Side-chain substitutions in a minibinder against mouse glutathione S-transferase theta-1

A binder at this site had to cover aliphatic and aromatic side chains, spread over strand and helix, while accommodating the charged and hydrogen-bonding groups beside them. The target was the GST N-terminal domain of glutathione S-transferase theta-1 from Mus musculus, and the binder had 92 residues. All structures and binding effects were computational predictions, and none was measured.

Target sequence: VLELYLDLLSQPCRAIYIFAKKNNIPFQMHTVELRKGEHLSDAFARVNPMKRVPAMMDGGFTLCESVAILLYLAHKYKVPD

Starting binder sequence: MVRGIVVALFAAARSPAYGRQPGFVKSLLRKLIREFRRLLREGDFEELRLYSTREVRELFEDFMRRPDPEIRRLAREVLEVLDEFEAEDAAQ

Predicted structure:
């Protein structure tokens, strides 16, 4: 299952959220509140050692960088450029 | 588009489980080769020069050490295109 770690107050995270919803990509949403420092936690470091959102996990494959995540989703779900 | 592909390849290389998505990595490598070759044909050396750096070359040298032979072959091709660019750029 695709898991997205996002804070919707962040513009790059909103881009991923909208892209996934627009293209009917199924995912589990995990909100990471940047204002509360949740991205700096040890728990989140296990998801993304760079301690940034957006991040994704898909069957053990992790990825950061919003453009990388968008390219991955477009590739996996056959979304035209 | 080229910048996004390079960023995605850096991100993929950092993922401990990139081997679970070799098709994604191969897709990115093929797209990059096409874009680099297009830029070379069109003479857009200013844009190509942005990617002929130590950091980028090291990324593809790392991909050449990965277990998937197609990823190794594609990474070698990227480096070859960059070598062709540098030779042509130096001639100007």
């Amino acid at each position: 299952v695709l898991e997205l770690y996002l804070d919707l107050l962040s513009q790059p995270c909103r881009a991923i959220y909208i892209f996934a919803k627009k293209n009917n990509i199924p995912f589990q949403m995990h909100t990471v509140e940047l204002r509360k420092g949740e991205h700096l936690s040890d728990a989140f470091a296990r998801v993304n050692p760079m301690k940034r959102v957006p991040a994704m996990m898909d069957g053990g494959f992790t990825l950061c960088e919003s453009v990388a995540i968008l390219l991955y989703l477009a590739h996996k779900y056959k979304v035209p450029d | 588009m080229v910048r996004g592909i390079v960023v995605a390849l850096f991100a993929a290389a950092r993922s401990p489980a990139y081997g679970r998505q070799p098709g994604f990595v191969k897709s990115l490598l093929r797209k990059l080769i096409r874009e680099f070759r297009r830029l070379l044909r069109e003479g857009d050396f200013e844009e190509l020069r942005l990617y002929s750096t130590r950091e980028v070359r090291e990324l593809f040298e790392d991909f050449m050490r990965r277990p998937d032979p197609e990823i190794r072959r594609l990474a070698r091709e990227v480096l070859e295109v960059l070598d062709e660019f540098e030779a042509e750029d130096a001639a100007q």

The target presented Phe61, Thr62 and Leu63 on strands, Glu65 in a loop, and Val67, Ala68, Leu71, Tyr72 and His75 on a helix. The binder met them with its first two helices and the connecting loop. Each design was made from, and compared with, the baseline, meaning the best design up to that point. Substitutions always refer to the binder.

1. Together, p.Gln21His, p.Gly23Asp and p.Arg34His, all in the second helix, weakened predicted binding. Gln21 had lain against target Phe61 and Tyr72 and hydrogen-bonded to the latter, whereas histidine kept only the packing on Tyr72. Position 23 still just grazed target His75, position 34 stayed off the interface, and binder Val7 lost target Val67. The missing hydrogen bond may have contributed, but no substitution was isolated.

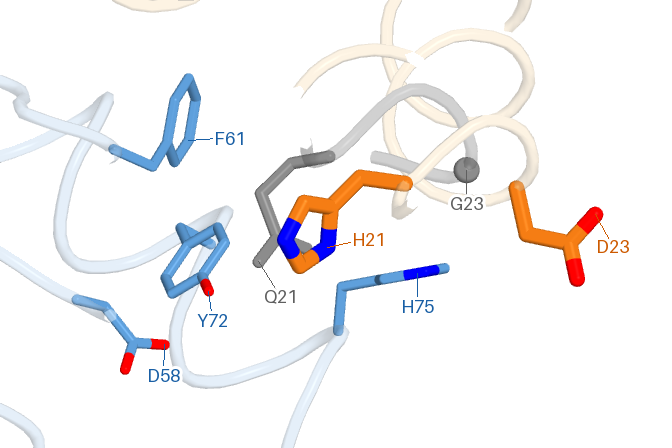
Binder p.Gln21His and p.Gly23Asp near target Phe61, Tyr72 and His75, with old side chains in gray, new ones in orange and target residues in blue. Each close-up shows one of several predicted models, with close polar atoms joined by dashes; only those that persist from model to model count as bonds in the text.

2. The predicted outcome for p.Ala17Met with p.Phe24Ala, relative to the baseline, was a large loss. No reliable binding arrangement emerged. Ala17, in the loop, had only brushed target Gly60 and Phe61, but Phe24, in the second helix, had nestled among Phe61, Leu63, Leu71, Tyr72 and His75. A methyl group could hardly cover that surface, making p.Phe24Ala the likelier cause.

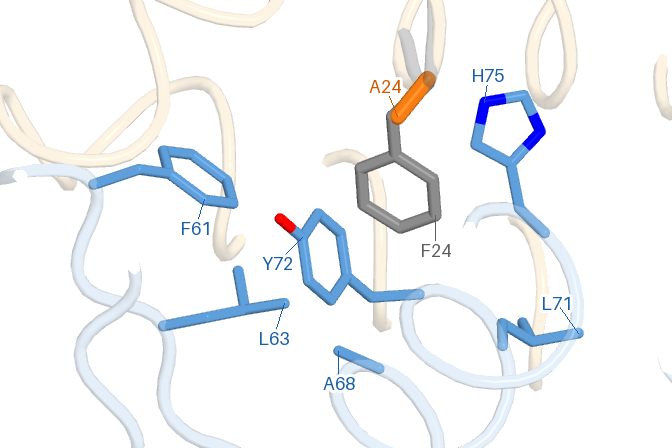
Binder p.Phe24Ala, overlaid on the earlier pose, among target Phe61, Leu63, Leu71, Tyr72 and His75.

3. For the variant with p.Ala11Ile, p.Ala17Leu and p.Phe24Leu, binding was expected to be far weaker than the baseline's. Its placement on the target was uncertain. Ala11, in the first helix, had rested against target Glu65, where branched isoleucine may have been too bulky. Leucine enlarged position 17 and kept position 24 hydrophobic, but the three effects could not be separated.

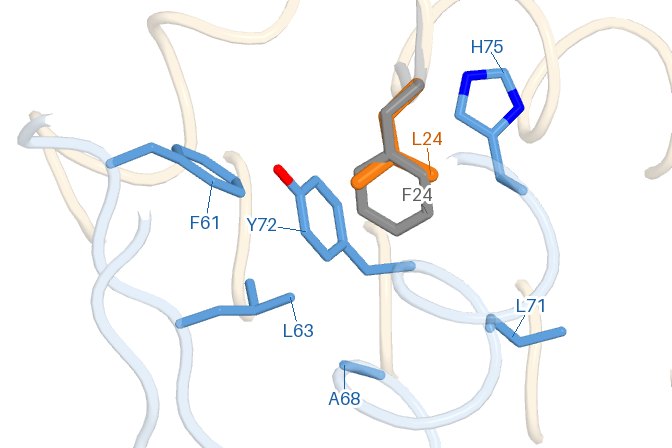
Binder p.Phe24Leu, overlaid on the earlier pose, beside target Phe61, Leu71, Tyr72 and His75.

4. Combining p.Ser15Asn and p.Phe24Glu greatly weakened predicted binding. The complex could not be modelled with confidence. Ser15, in the loop, had touched target Phe61 and hydrogen-bonded to the backbone of Thr62, a geometry that asparagine might not reproduce. Glutamate at position 24 probably also carried a cost, since burying a carboxylate among nonpolar groups strips it of water.

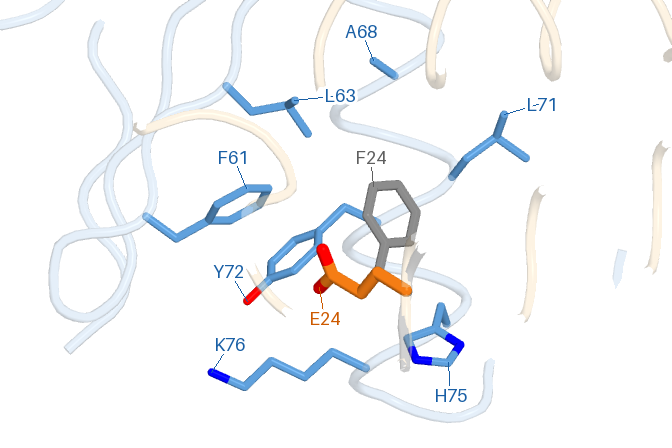
Binder p.Ser15Asn's companion substitution p.Phe24Glu, overlaid on the earlier pose, near target Phe61, Leu71, Tyr72 and His75.

5. The computed outcome for p.Ala8Ser was a loss. Both residues packed from the first helix against target Ala68. Binder Arg14 also moved away from the like charge of target Arg52, so the contacts did not explain the decline. A hydroxyl may have suited this small nonpolar contact less well than a methyl group.

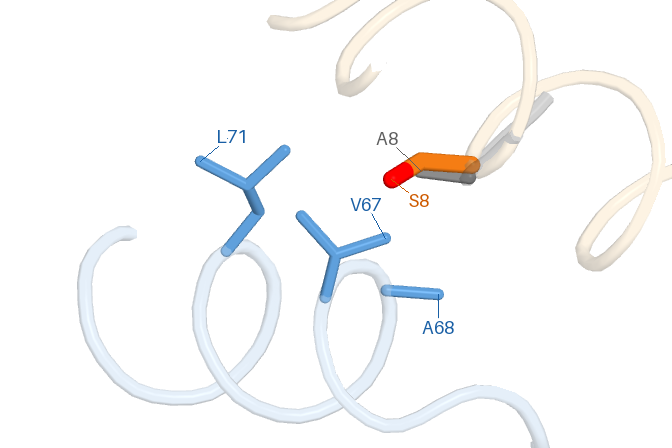
Binder p.Ala8Ser opposite target Val67, Ala68 and Leu71.

6. With p.Ala8Asp and p.Ala11Val, binding was expected to fall far below the baseline's. No dependable pose was found. The alanines had faced target Ala68 and Glu65, respectively. Aspartate brought charge to a position where even serine had been unfavorable, and valine added a branch close to the target; either could have disrupted the fit.

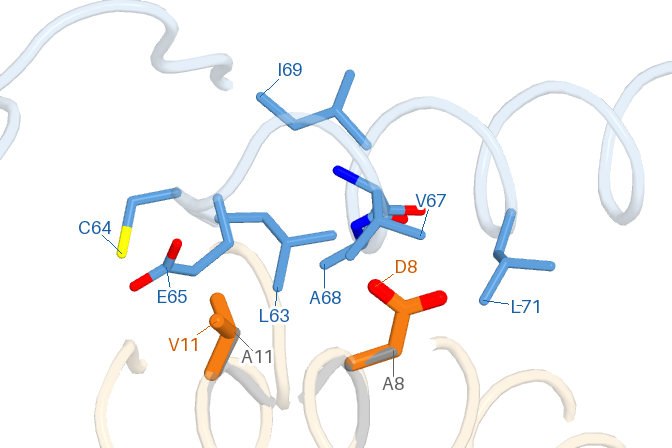
Binder p.Ala8Asp and p.Ala11Val, overlaid on the earlier pose, near target Glu65, Val67 and Ala68.

7. The substitution p.Phe10Glu strengthened predicted binding. Neither residue at this first-helix position made a lasting target contact, but the binder shifted. Its Met1 reached target Leu71, Val7 exchanged Val67 for Ala68, and Ala11 moved from Glu65 to Phe61, while Arg14 drew away from target Arg52. The benefit thus appeared indirect, although the contacts did not reveal why the binder moved. This design became the baseline.

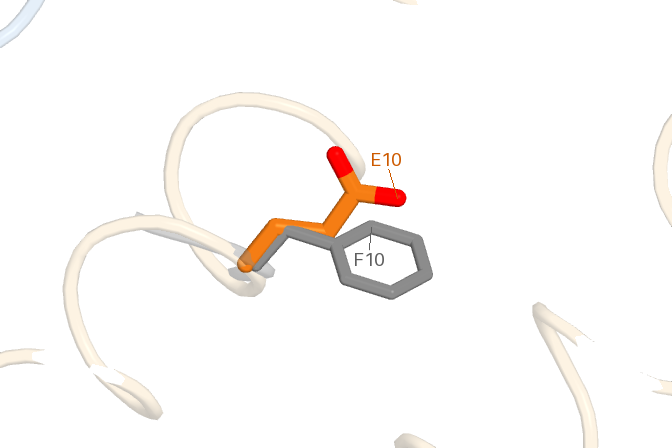
Binder p.Phe10Glu, with the old binder overlaid on the new pose and no target residue near enough to draw.

8. For p.Tyr18Phe, p.Leu28Phe and p.Lys31Tyr together, the predicted outcome was a large loss. The binder had no well-defined position. In the baseline, loop residue Tyr18 had lain against target Phe61 and Tyr72, while Leu28 and Lys31, in the second helix, met Leu71. Lys31 had also formed a salt bridge with target Asp81. Tyrosine could not supply that charge, and the new rings may have crowded Leu71.

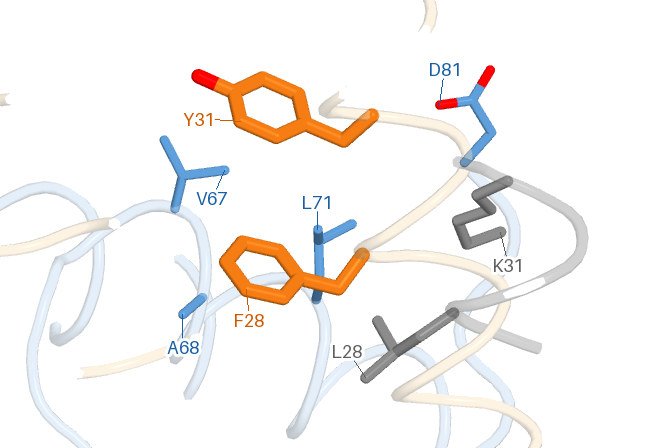
Binder p.Leu28Phe and p.Lys31Tyr near target Leu71 and Asp81.

9. The variant with p.Met1Val, p.Ile5Gln and p.Ala11Tyr was expected to bind far more weakly than the baseline. It yielded no trustworthy complex. Met1 had packed against target Leu71, which Ile5 only skimmed, and Ala11 had adjoined Phe61. Shortening the terminal residue may have removed useful packing, and tyrosine may have overfilled the space at position 11.

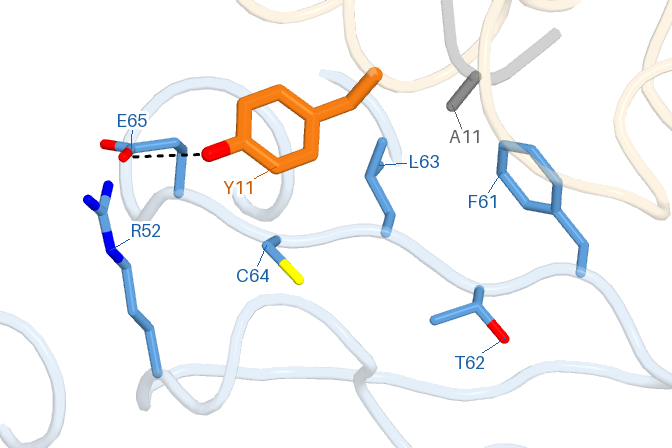
Binder p.Ala11Tyr near target Phe61, Thr62, Leu63 and Glu65.

10. The pair p.Tyr18His and p.Gly23Ser strengthened predicted binding. Histidine gave up the tyrosine's packing on target Phe61 and Tyr72, but serine turned a glancing contact with target His75 into a hydrogen bond. That bond was the more evident source of the gain, though it was not tested alone. Both substitutions entered the baseline.

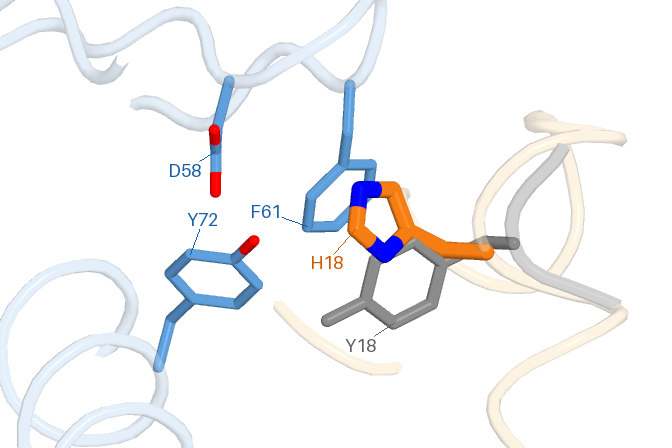
Binder p.Tyr18His with target Asp58, Phe61 and Tyr72.

11. The computed outcome for p.Ala12Val, p.Ala17Glu and p.Gln21Leu was a large loss. Val12 packed on target Phe61, which alanine had scarcely reached, and Leu21 met Tyr72, whereas Gln21 had by now lost steady contact. Position 17 stayed clear of the target. Binder Ser27 gained target His75, but Met1 lost Leu71, and Val7 and Ala8 lost Ala68. Added bulk at position 12 may have levered the first helix away.

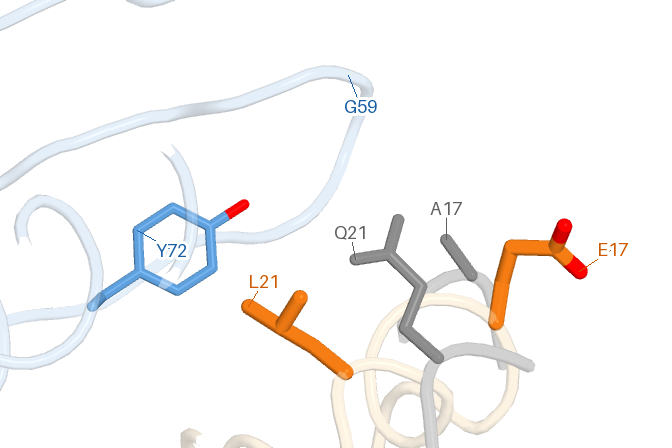
Binder p.Gln21Leu and p.Ala17Glu with target Gly59 and Tyr72.

12. For p.Ser23Ala with p.Lys31Gln, binding was expected to be much weaker than the baseline's. Alanine still touched target His75 but could not hydrogen-bond to it, and glutamine still touched Leu71 but lacked the salt bridge to Asp81. Binder Met1 and Val7 also released target Leu71 and Ala68, respectively. Packing alone apparently did not replace the polar interactions, although their individual worth was unresolved.

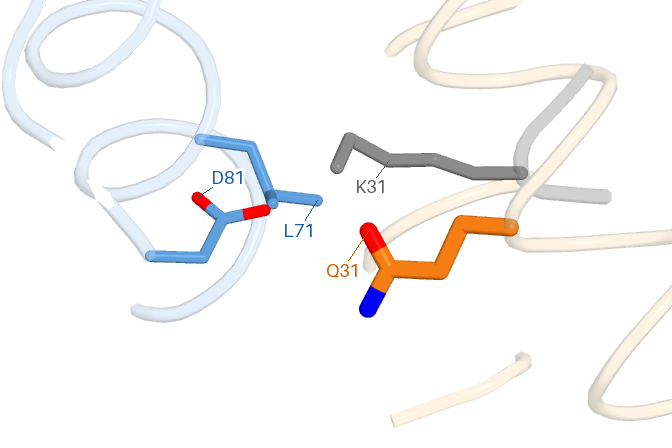
Binder p.Lys31Gln beside target Leu71 and Asp81.

13. Together, p.Arg3Tyr, p.Phe24Ile and p.Leu28Ile sharply weakened predicted binding. No credible pose remained. Replacing Arg3, in the first helix, removed a positive charge near target Arg52, which should have eased repulsion. However, Phe24 and Leu28 had both covered target Leu71, and isoleucine, which branches next to the backbone, may have fitted these helical positions poorly.

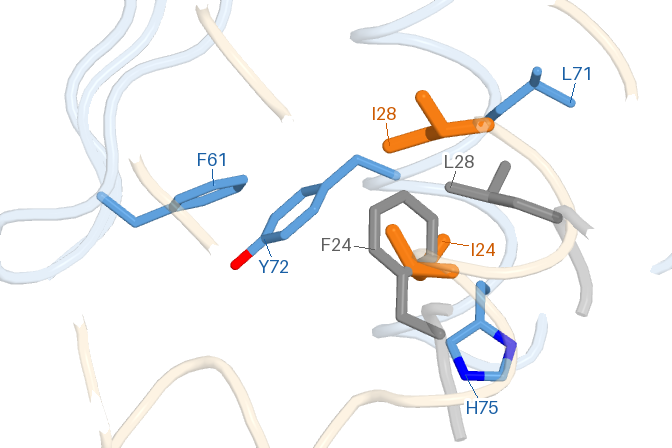
Binder p.Phe24Ile and p.Leu28Ile facing target Phe61, Leu71, Tyr72 and His75.

14. The predicted outcome for p.His18Glu with p.Phe24Leu was essentially neutral. Position 18 remained off the interface. Leu24 lost the ring's contacts with target Phe61 and Leu71, but retained packing on Tyr72 and His75 and a hydrogen bond from its backbone to His75. An aromatic ring was therefore dispensable in this background, suggesting that the alanine substitutions mattered in design 3. The baseline was retained.

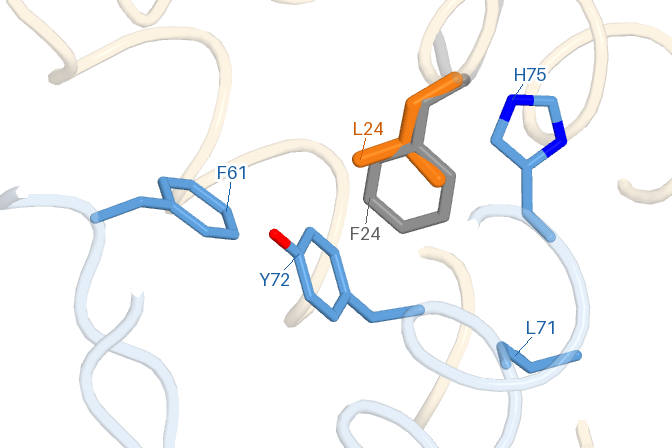
Binder p.Phe24Leu among target Phe61, Leu71, Tyr72 and His75.

15. The p.Val7Leu variant was expected to bind far more weakly than the baseline. Valine had fitted against target Glu65 and Ala68, whereas leucine held no stable contact and the binder shifted. Binder Ser15 hydrogen-bonded to the Thr62 backbone and Gln21 reached Tyr72, but Met1 lost Leu71, Ala11 lost Phe61, and the Phe24 backbone lost its bond to His75. The longer side chain seemingly could not occupy valine's space.

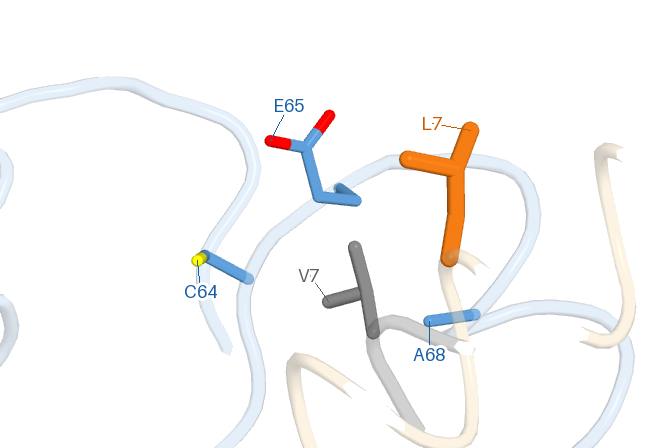
Binder p.Val7Leu near target Cys64, Glu65 and Ala68.

16. Alone, p.Ala17Glu left predicted binding about unchanged. Neither side chain engaged the target persistently, consistent with a loop position open to solvent. This made the glutamate an unlikely sole cause of the loss in design 11. The baseline stayed as it was.

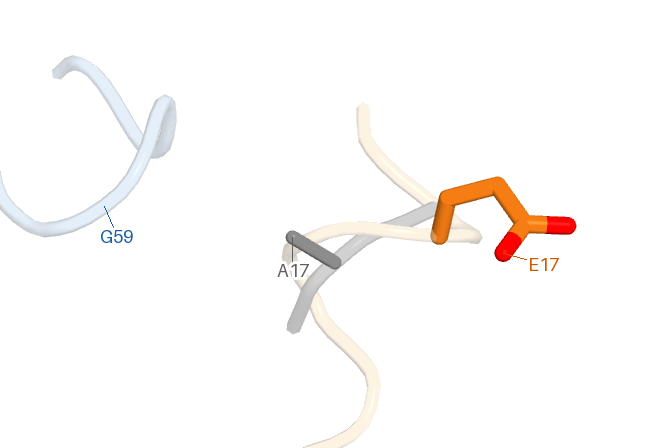
Binder p.Ala17Glu near target Gly59.

17. The computed outcome for p.Ala17Glu, p.His18Tyr and p.Gln21Leu was a gain. Glu17 now lay against target Gly60 and Leu21 against Phe61, where their predecessors had held no contact; the restored Tyr18 made no steady contact. Leucine on an aromatic face plausibly helped, but was not isolated. Design 11 had shared Glu17 and Leu21, so its loss pointed to Val12, although position 18 also differed. All three substitutions were adopted.

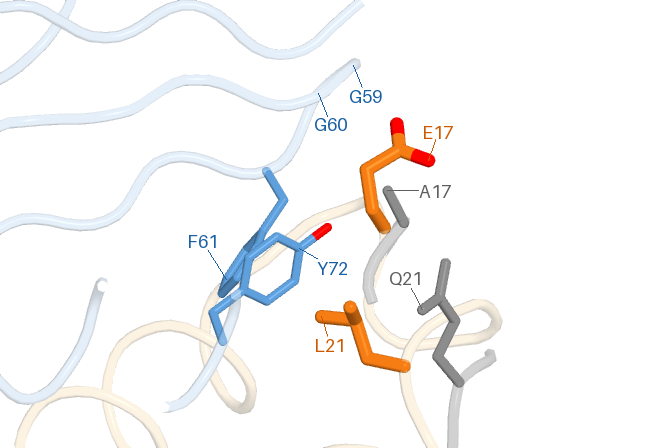
Binder p.Ala17Glu and p.Gln21Leu with target Gly59, Gly60, Phe61 and Tyr72.

Design 17 was the best overall, with a confidently modelled interface and predicted binding far stronger than the starting design's. Its net substitutions were p.Phe10Glu, p.Ala17Glu, p.Gln21Leu and p.Gly23Ser.

Final binder sequence: MVRGIVVALEAAARSPEYGRLPSFVKSLLRKLIREFRRLLREGDFEELRLYSTREVRELFEDFMRRPDPEIRRLAREVLEVLDEFEAEDAAQ

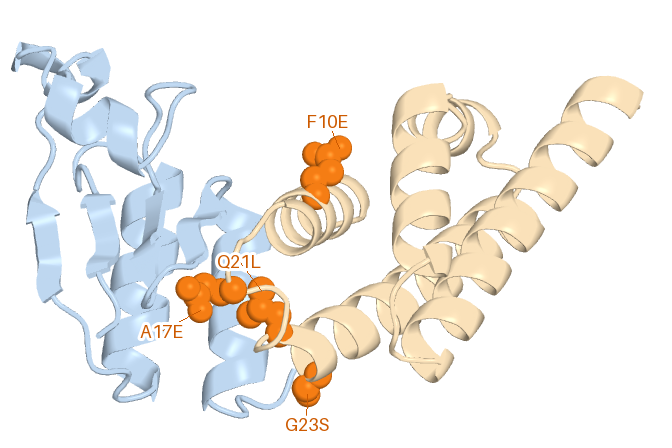
The final complex, with the target in pale blue, the binder in pale orange and side chains differing from the start as orange spheres.

The predictions favored a close-fitting first helix, with valine at binder position 7 against target Glu65 and Ala68, alanine at 8 against Ala68, and alanine at 11 against Phe61. Leucine at 7 and serine at 8 were each unfavorable alone, and larger residues at 11 or 12 appeared only in combinations that fared badly. Glutamate was preferred to phenylalanine at 10, outside the interface.

The predictions also favored hydrophobic cover for target Phe61, Leu71, Tyr72 and His75. Binder Phe24 spanned this patch, supported by Leu21 on Phe61 and by Met1, Leu28 and Lys31 on Leu71. Leucine was tolerated at 24 in one background, whereas alanine, glutamate and isoleucine accompanied large losses. At the margins, the best model paired binder Ser23 with target His75 through a hydrogen bond, and binder Arg3 with target Glu65 through a salt bridge. The main features to avoid appeared to be extra bulk or polarity where the first helix lay close to the target, and a very small or charged residue at position 24.